Designing a minibinder for a peptidase domain

The target was a peptidase S24/S26A/S26B/S26C domain-containing protein from Pseudomonadota.

Target sequence: MIDEGIYDGDIVVISKTNLAETGDIVVALIDENEVTLKKFRSFKNSIALEPSNKNFKTRIFGKDRVTIQGKLVGLIRKF

Starting binder: DREYQLIAIQGGKIVGPVEIKKDEDDDDEFIKKFARVVEIMFELLELIREYRNSTGEERKKIAEKIRKAYEELRKLGNVEIMAFIYAQ

Co-folded model of the target and the binder:
């Protein structure tokens, strides 16, 4: 998230949608139990959820394991 | 009508989501509600930090402030706070 300019303590604004395009930052539900905020990339048979921090690895899932719950449309930061 | 979720992340933990709906005909009320929710969420982030660094009687006082802040959020028409906030 740091590489995308999202820092600890920020409020992210999510527009609820099940539609995402490669490059969107999304809220994704994995295996009906894990919620994560990651950069979305779609392939023919799979979905990659990329961390914004280069120190972590991209996770790849079959499309049936991932539900898109919304996409990032705004950021609120207190100074 | 659009639905938005506000989510804060602090110390690897999620605060929220707080769901806000925008009615097509009421931009002024939405802006006021949105602004107030944001204020309360930032207050909650600070209260949660203080709670983690407190013990005993001080911790109980902070917990009560946190409870009141969540009650205020529910009054703003954000009726559907998602269940995973509770499960943390």
């Amino acid at each position: 998230m740091i590489d995308e300019g999202i820092y600890d303590g920020d409020i992210v604004v999510i527009s609820k949608t099940n539609l995402a395009e490669t490059g969107d930052i999304v809220v994704a539900l994995i295996d009906e139990n894990e919620v994560t905020l990651k950069k979305f990339r779609s392939f023919k048979n799979s979905i990659a959820l990329e961390p914004s921090n280069k120190n972590f690895k991209t996770r790849i899932f079959g499309k049936d394991r991932v539900t898109i719950q919304g996409k990032l449309v705004g950021l609120i930061r207190k100074f | 009508d659009r639905e938005y979720q506000l989510i804060a992340i602090q110390g690897g933990k999620i605060v929220g989501p707080v769901e806000i709906k925008k009615d097509e005909d009421d931009d002024d009320e939405f802006i006021k509600k949105f602004a107030r929710v944001v204020e309360i969420m930032f207050e909650l982030l600070e209260l949660i930090r203080e709670y983690r660094n407190s013990t005993g009687e001080e911790r109980k006082k902070i917990a009560e402030k946190i409870r009141k802040a969540y009650e205020e959020l529910r009054k703003l028409g954000n009726v559907e706070i998602m269940a995973f906030i509770y499960a943390q």

All structures and outcomes here were computed, and none was confirmed by experiment.

The first candidate carried p.Phe42Tyr, at a binder helix residue that lay against the target's Ile11, Ile76, Arg77 and Lys78. It was a poorer predicted binder, and the starting design remained the reference. The model could not place it confidently, perhaps because the added hydroxyl suited this partly hydrophobic patch badly.

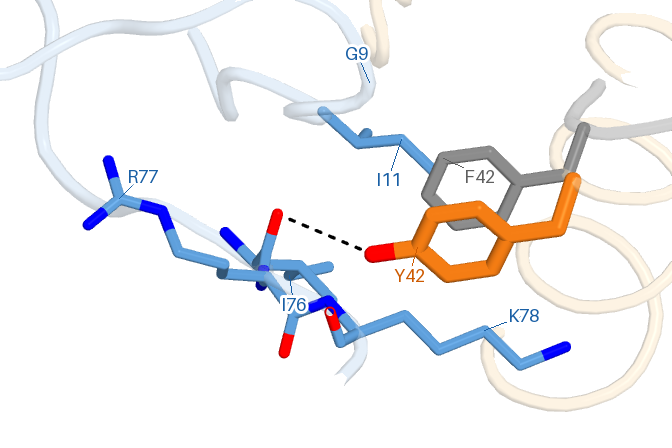
The p.Phe42Tyr replacement near target Ile11, Ile76, Arg77 and Lys78, with the old side chain gray, the new one orange and target residues blue. Only one of the repeated predictions is pictured each time, with dashes for its possible hydrogen bonds; the discussion ignores those that don't recur across predictions.

The replacement p.Asp1Ser changed the binder's first residue, which had no consistent partner. It was predicted to be advantageous and entered the reference. Serine stayed clear of the target too, although binder Gln10 now met target Asp8 and binder Phe84 met target Val27. Any effect was presumably indirect.

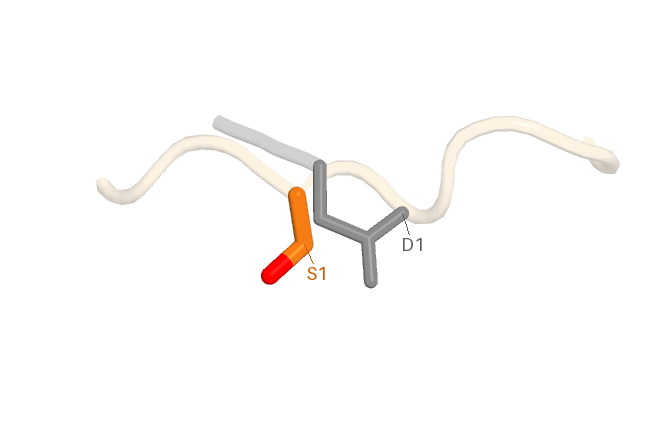
The p.Asp1Ser replacement, with no target residue near enough to show.

Next, p.Phe34Arg and p.Met41Glu altered the helix, where Phe34 rested on the target's Val13 and Ile76, and Met41 on its Ile11. The pair was predicted to be severely damaging and was dropped. No reliable arrangement emerged. Burying charges against hydrophobic side chains is costly, so either replacement could have been responsible.

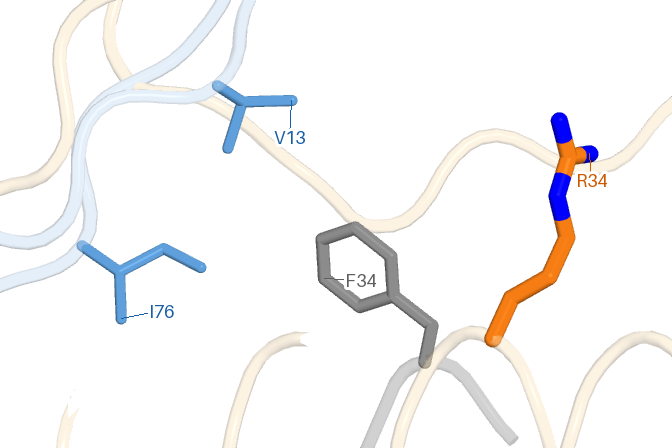
The p.Phe34Arg replacement, overlaid on the reference pose beside target Val13 and Ile76.

In the binder's first strand, p.Gln5Leu replaced a residue that touched target Lys16 and shared a backbone hydrogen bond with target Ile14. This was predicted to strengthen binding and was kept. Leucine preserved those interactions and also packed against Ile14, probably offering it a better nonpolar surface.

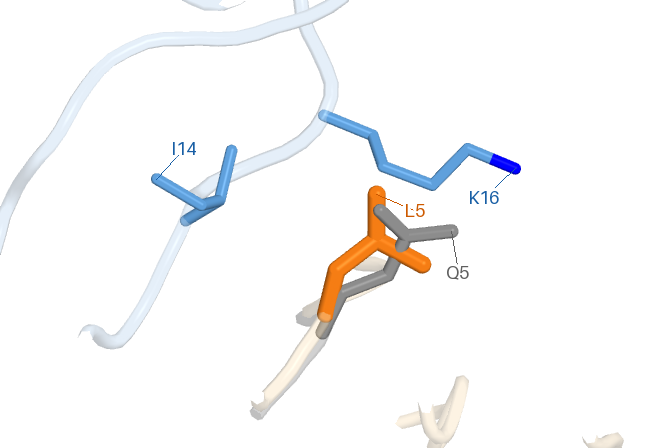
The p.Gln5Leu replacement beside target Ile14 and Lys16.

Another candidate combined p.Tyr4Leu, p.Gln10Val and p.Gln88Met. In the first strand, Tyr4 had contacted target Ser15 and Gln10 target Asp8, while terminal Gln88 had no regular partner. The model rated it less likely to bind, so the reference stood. The binder shifted: Leu4 met target Val13, Val10 only grazed Asp8, Met88 stayed free, and Leu5 left target Lys16. No single replacement could be blamed.

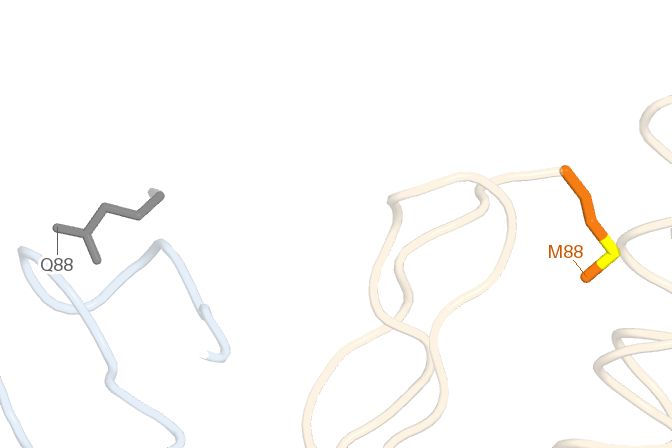
The p.Gln88Met replacement, with the old binder overlaid on the new pose and no target residue in range.

The pair p.Glu3Lys and p.Leu5Val changed strand residues that both touched target Lys16, Glu3 through a salt bridge, with Leu5 also lying on target Ile14. The result was a better predicted binder and became the reference. Both backbone hydrogen bonds survived, but the salt bridge and the packing on Ile14 disappeared, while binder Tyr4 gained target Val13 and Val73. The salt bridge seemed dispensable, though neither replacement could be credited alone.

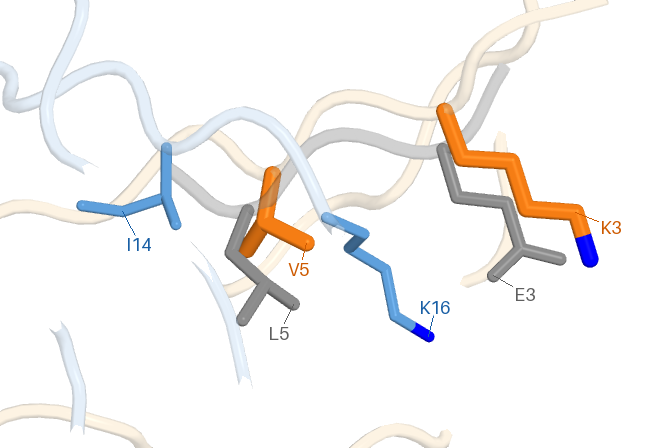
The p.Leu5Val and p.Glu3Lys replacements near target Ile14 and Lys16.

With p.Tyr4Thr and p.Gln88Asn, the binder exchanged a ring lying on target Val13, Ser15 and Val73, and a terminal residue that brushed target Lys38. This candidate was predicted to bind much worse and was discarded. Thr4 scarcely reached the target's Val13 and Ile14, and Asn88 settled against its Asn53. Losing the broad aromatic surface was a plausible cause, though it was not tested alone.

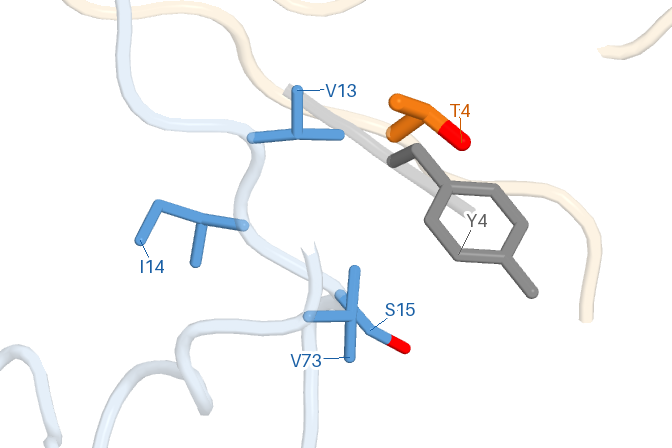
The p.Tyr4Thr replacement among target Val13, Ile14, Ser15 and Val73.

Then came p.Val5Leu, p.Ile7Leu and p.Lys33Arg. Val5 and Ile7 had backbone hydrogen bonds to target Ile14 and Val12, respectively, and Val5 also touched target Lys16. Lys33, in the helix, had no lasting contact. Together they were predicted to strengthen binding, and all were carried forward. Leu5 and Leu7 added packing on Ile14 and Val12, while Arg33 remained unengaged. In the binder's tail, Phe84 moved from target Val27 to Leu29 and Val35, and Ile85 bonded to the Val35 backbone. These gains may have outweighed Tyr4 losing target Val13 and Val73.

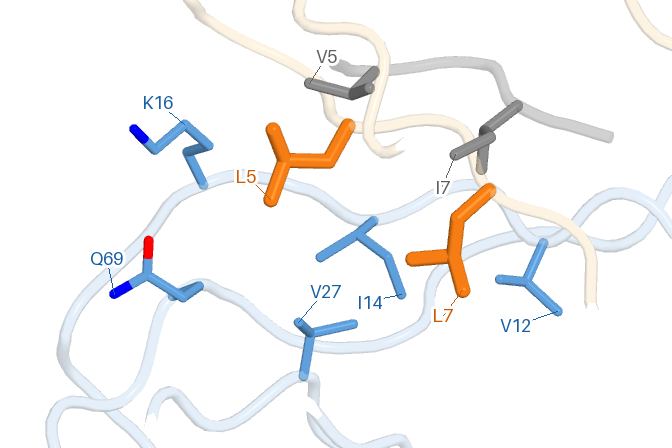
The p.Val5Leu and p.Ile7Leu replacements near target Val12, Ile14 and Lys16.

The replacement p.Phe42Met returned to the ring covering target Ile11, Ile76, Arg77 and Lys78. Predicted binding weakened sharply, and phenylalanine stayed. Methionine reached only Ile11 and Lys78, suggesting that a flexible hydrophobic chain could not cover the patch as the ring had.

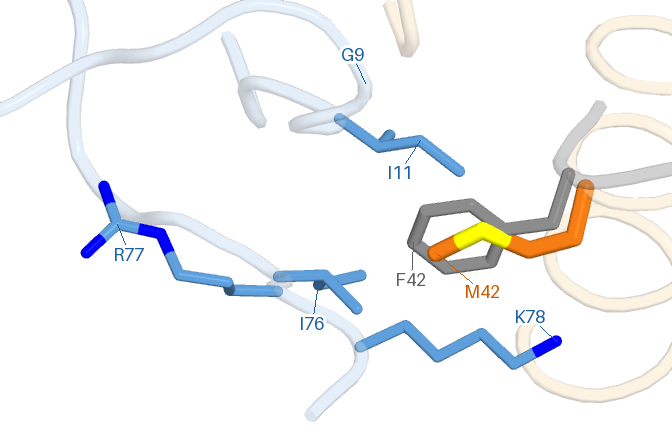
The p.Phe42Met replacement facing target Ile11, Ile76, Arg77 and Lys78.

A further candidate joined p.Tyr4Asp, p.Val38Leu and p.Tyr86Met. Tyr4 had touched target Ser15, helix residue Val38 target Ile76, and tail residue Tyr86 target Val35 and Thr36. By the model, it was far less likely to bind, and it was set aside. Its placement was uncertain. Removing the aromatic rings or crowding the helix face could each have contributed.

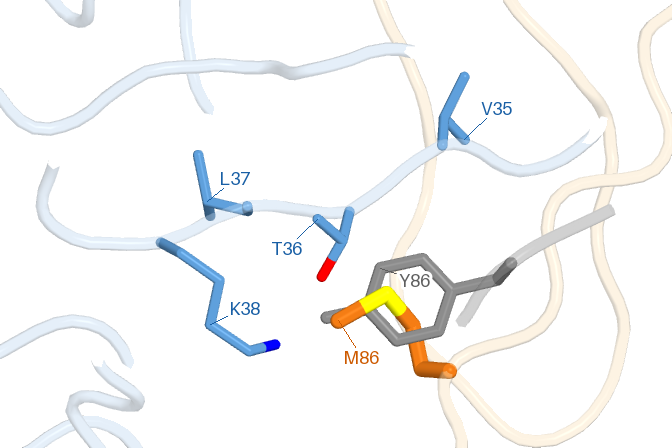
The p.Tyr86Met replacement, overlaid on the reference pose near target Val35 and Thr36.

In the tail, p.Phe84Met replaced the ring resting on target Leu29 and Val35. It was predicted to be damaging and was not kept. Met84 found no stable partner, and binder Ile85, Tyr86 and Ala87 lost contacts too, although Met82 reached target Val35. The ring probably helped anchor the tail.

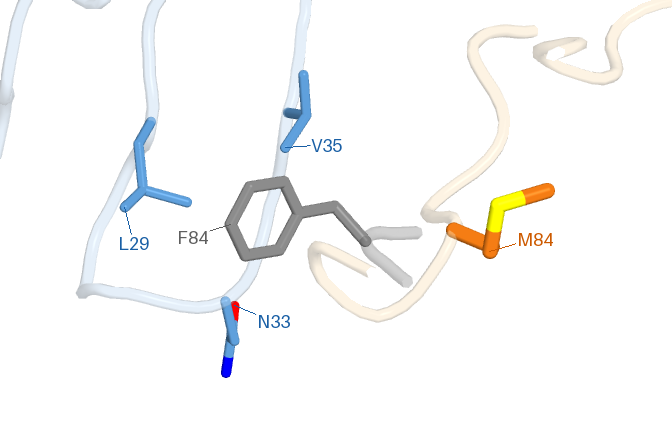
The p.Phe84Met replacement near target Leu29, Asn33 and Val35.

Nearby, p.Ala87Leu enlarged a residue that touched target Glu34 and hydrogen-bonded through its backbone to target Val35 and Thr36. The candidate was predicted to bind worse, leaving the reference unchanged. Leu87 lost these interactions, and the neighbouring tail loosened. The close backbone approach may have left too little room for leucine.

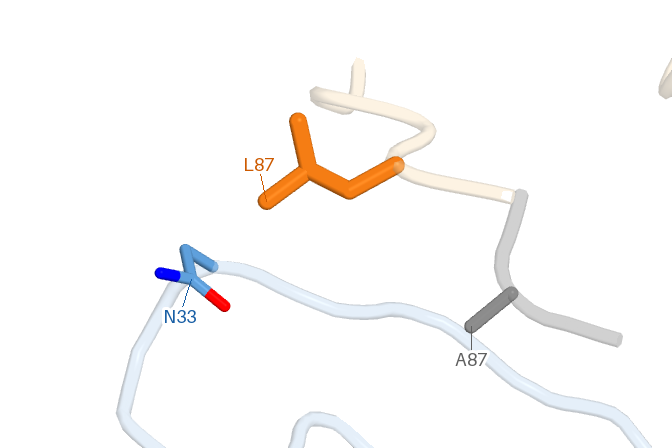
The p.Ala87Leu replacement near target Asn33, with the old binder overlaid on the new pose.

The replacement p.Ile14Glu affected the binder's own Ile14, in its second strand, which only skimmed target Val35. It gave a much poorer predicted binder and was rejected. Glutamate made no persistent contact, and binder Ala8, Phe34 and Phe84 lost packing on the target. Such scattered losses suggested that isoleucine supported the binder's own structure.

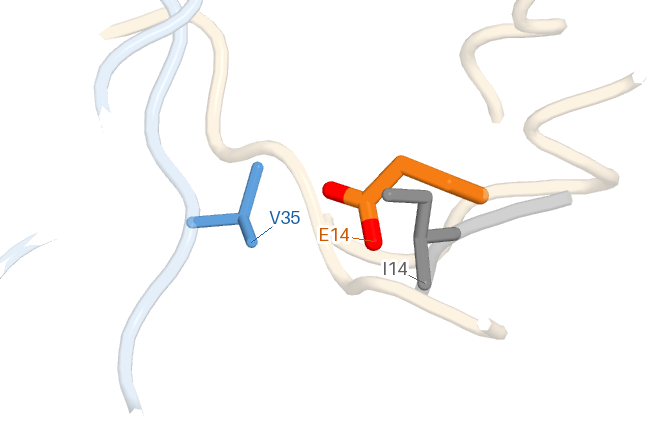
The binder's p.Ile14Glu replacement near target Val35.

The combination of p.Leu6Trp, p.Leu7Ile and p.Met41Phe followed. Leu6 and Met41 both lay on target Ile11, while Leu7 packed against and hydrogen-bonded to target Val12. It was predicted to weaken binding greatly and was abandoned. No dependable pose was found. Since earlier references had accommodated Ile7, crowding by the new rings around Ile11 seemed the likelier explanation.

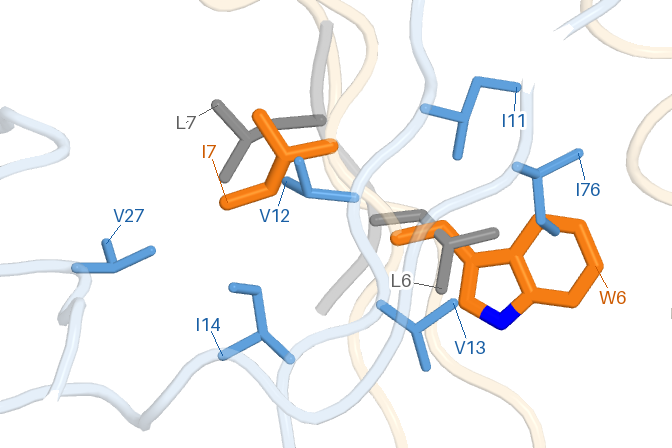
The p.Leu7Ile and p.Leu6Trp replacements near target Ile11, Val12 and Val13.

With p.Phe84Leu, the tail residue on target Leu29 and Val35 was varied again. The model judged this candidate less likely to bind, so Phe84 remained. Leucine did not hold the target, and binder Tyr86 and Ala87 lost interactions. As with methionine, hydrophobicity without the ring appeared insufficient.

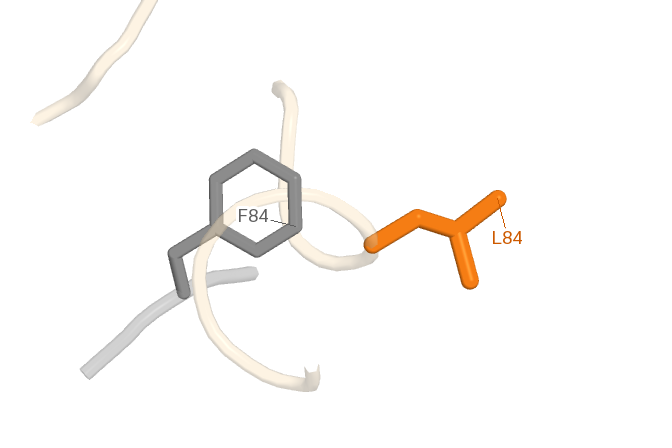
The p.Phe84Leu replacement, with the old binder overlaid on the new pose and no target residue close by.

Another candidate brought together p.Leu6Val, p.Gln10Arg and p.Phe42Trp. Leu6 had rested on target Ile11, Gln10 had grazed target Asp8 and Gly9, and Phe42 had covered target Ile11, Ile76, Arg77 and Lys78. It was predicted to bind far worse and was not adopted. Arg10 formed a salt bridge with Asp8 and Trp42 kept the ring's partners, but Val6 hardly reached Ile11, and the tail lost contacts. The looser packing may have outweighed the new salt bridge, though the individual effects were unresolved.

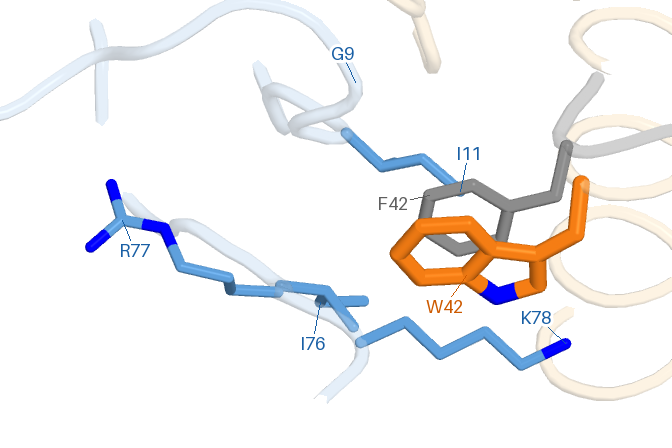
The p.Phe42Trp replacement beside target Ile11, Ile76, Arg77 and Lys78.

The best design carried p.Asp1Ser, p.Glu3Lys, p.Gln5Leu, p.Ile7Leu and p.Lys33Arg. It was a far better predicted binder than the starting design, with a confidently modelled interface.

Final binder: SRKYLLLAIQGGKIVGPVEIKKDEDDDDEFIKRFARVVEIMFELLELIREYRNSTGEERKKIAEKIRKAYEELRKLGNVEIMAFIYAQ

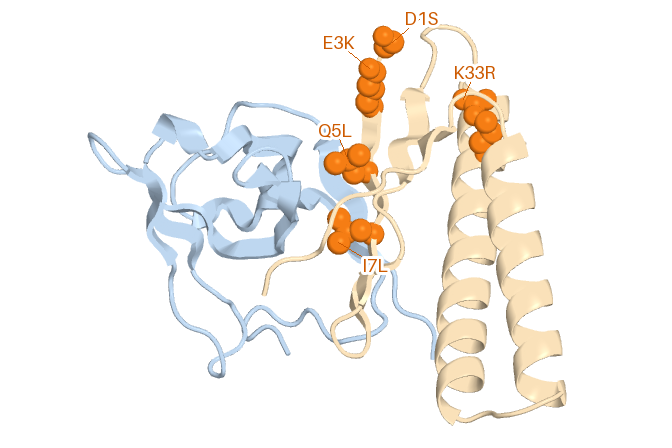
The final complex, with the target pale blue, the binder pale orange and side chains differing from the start as orange spheres.

The predictions favored a binder strand whose residues 3, 5, 7 and 9 paired by backbone hydrogen bonds with target Lys16, Ile14, Val12 and Gly9. Nonpolar side chains suited positions 5 to 7, and every candidate lacking Tyr4 fared worse, although each carried other replacements. Target Ile11, Val13 and Ile76 were best covered by the hydrophobic helix face of Phe34, Val38, Met41 and Phe42, with phenylalanine preferred at 42. Along target residues 33 to 36, the model favored a closely paired tail, with Phe84 anchored on target Leu29 and Val35 and a small alanine at 87. The predictions argued against charges on the helix face or at binder position 14, against smaller side chains in place of the interface rings and, less certainly, against extra bulk around target Ile11.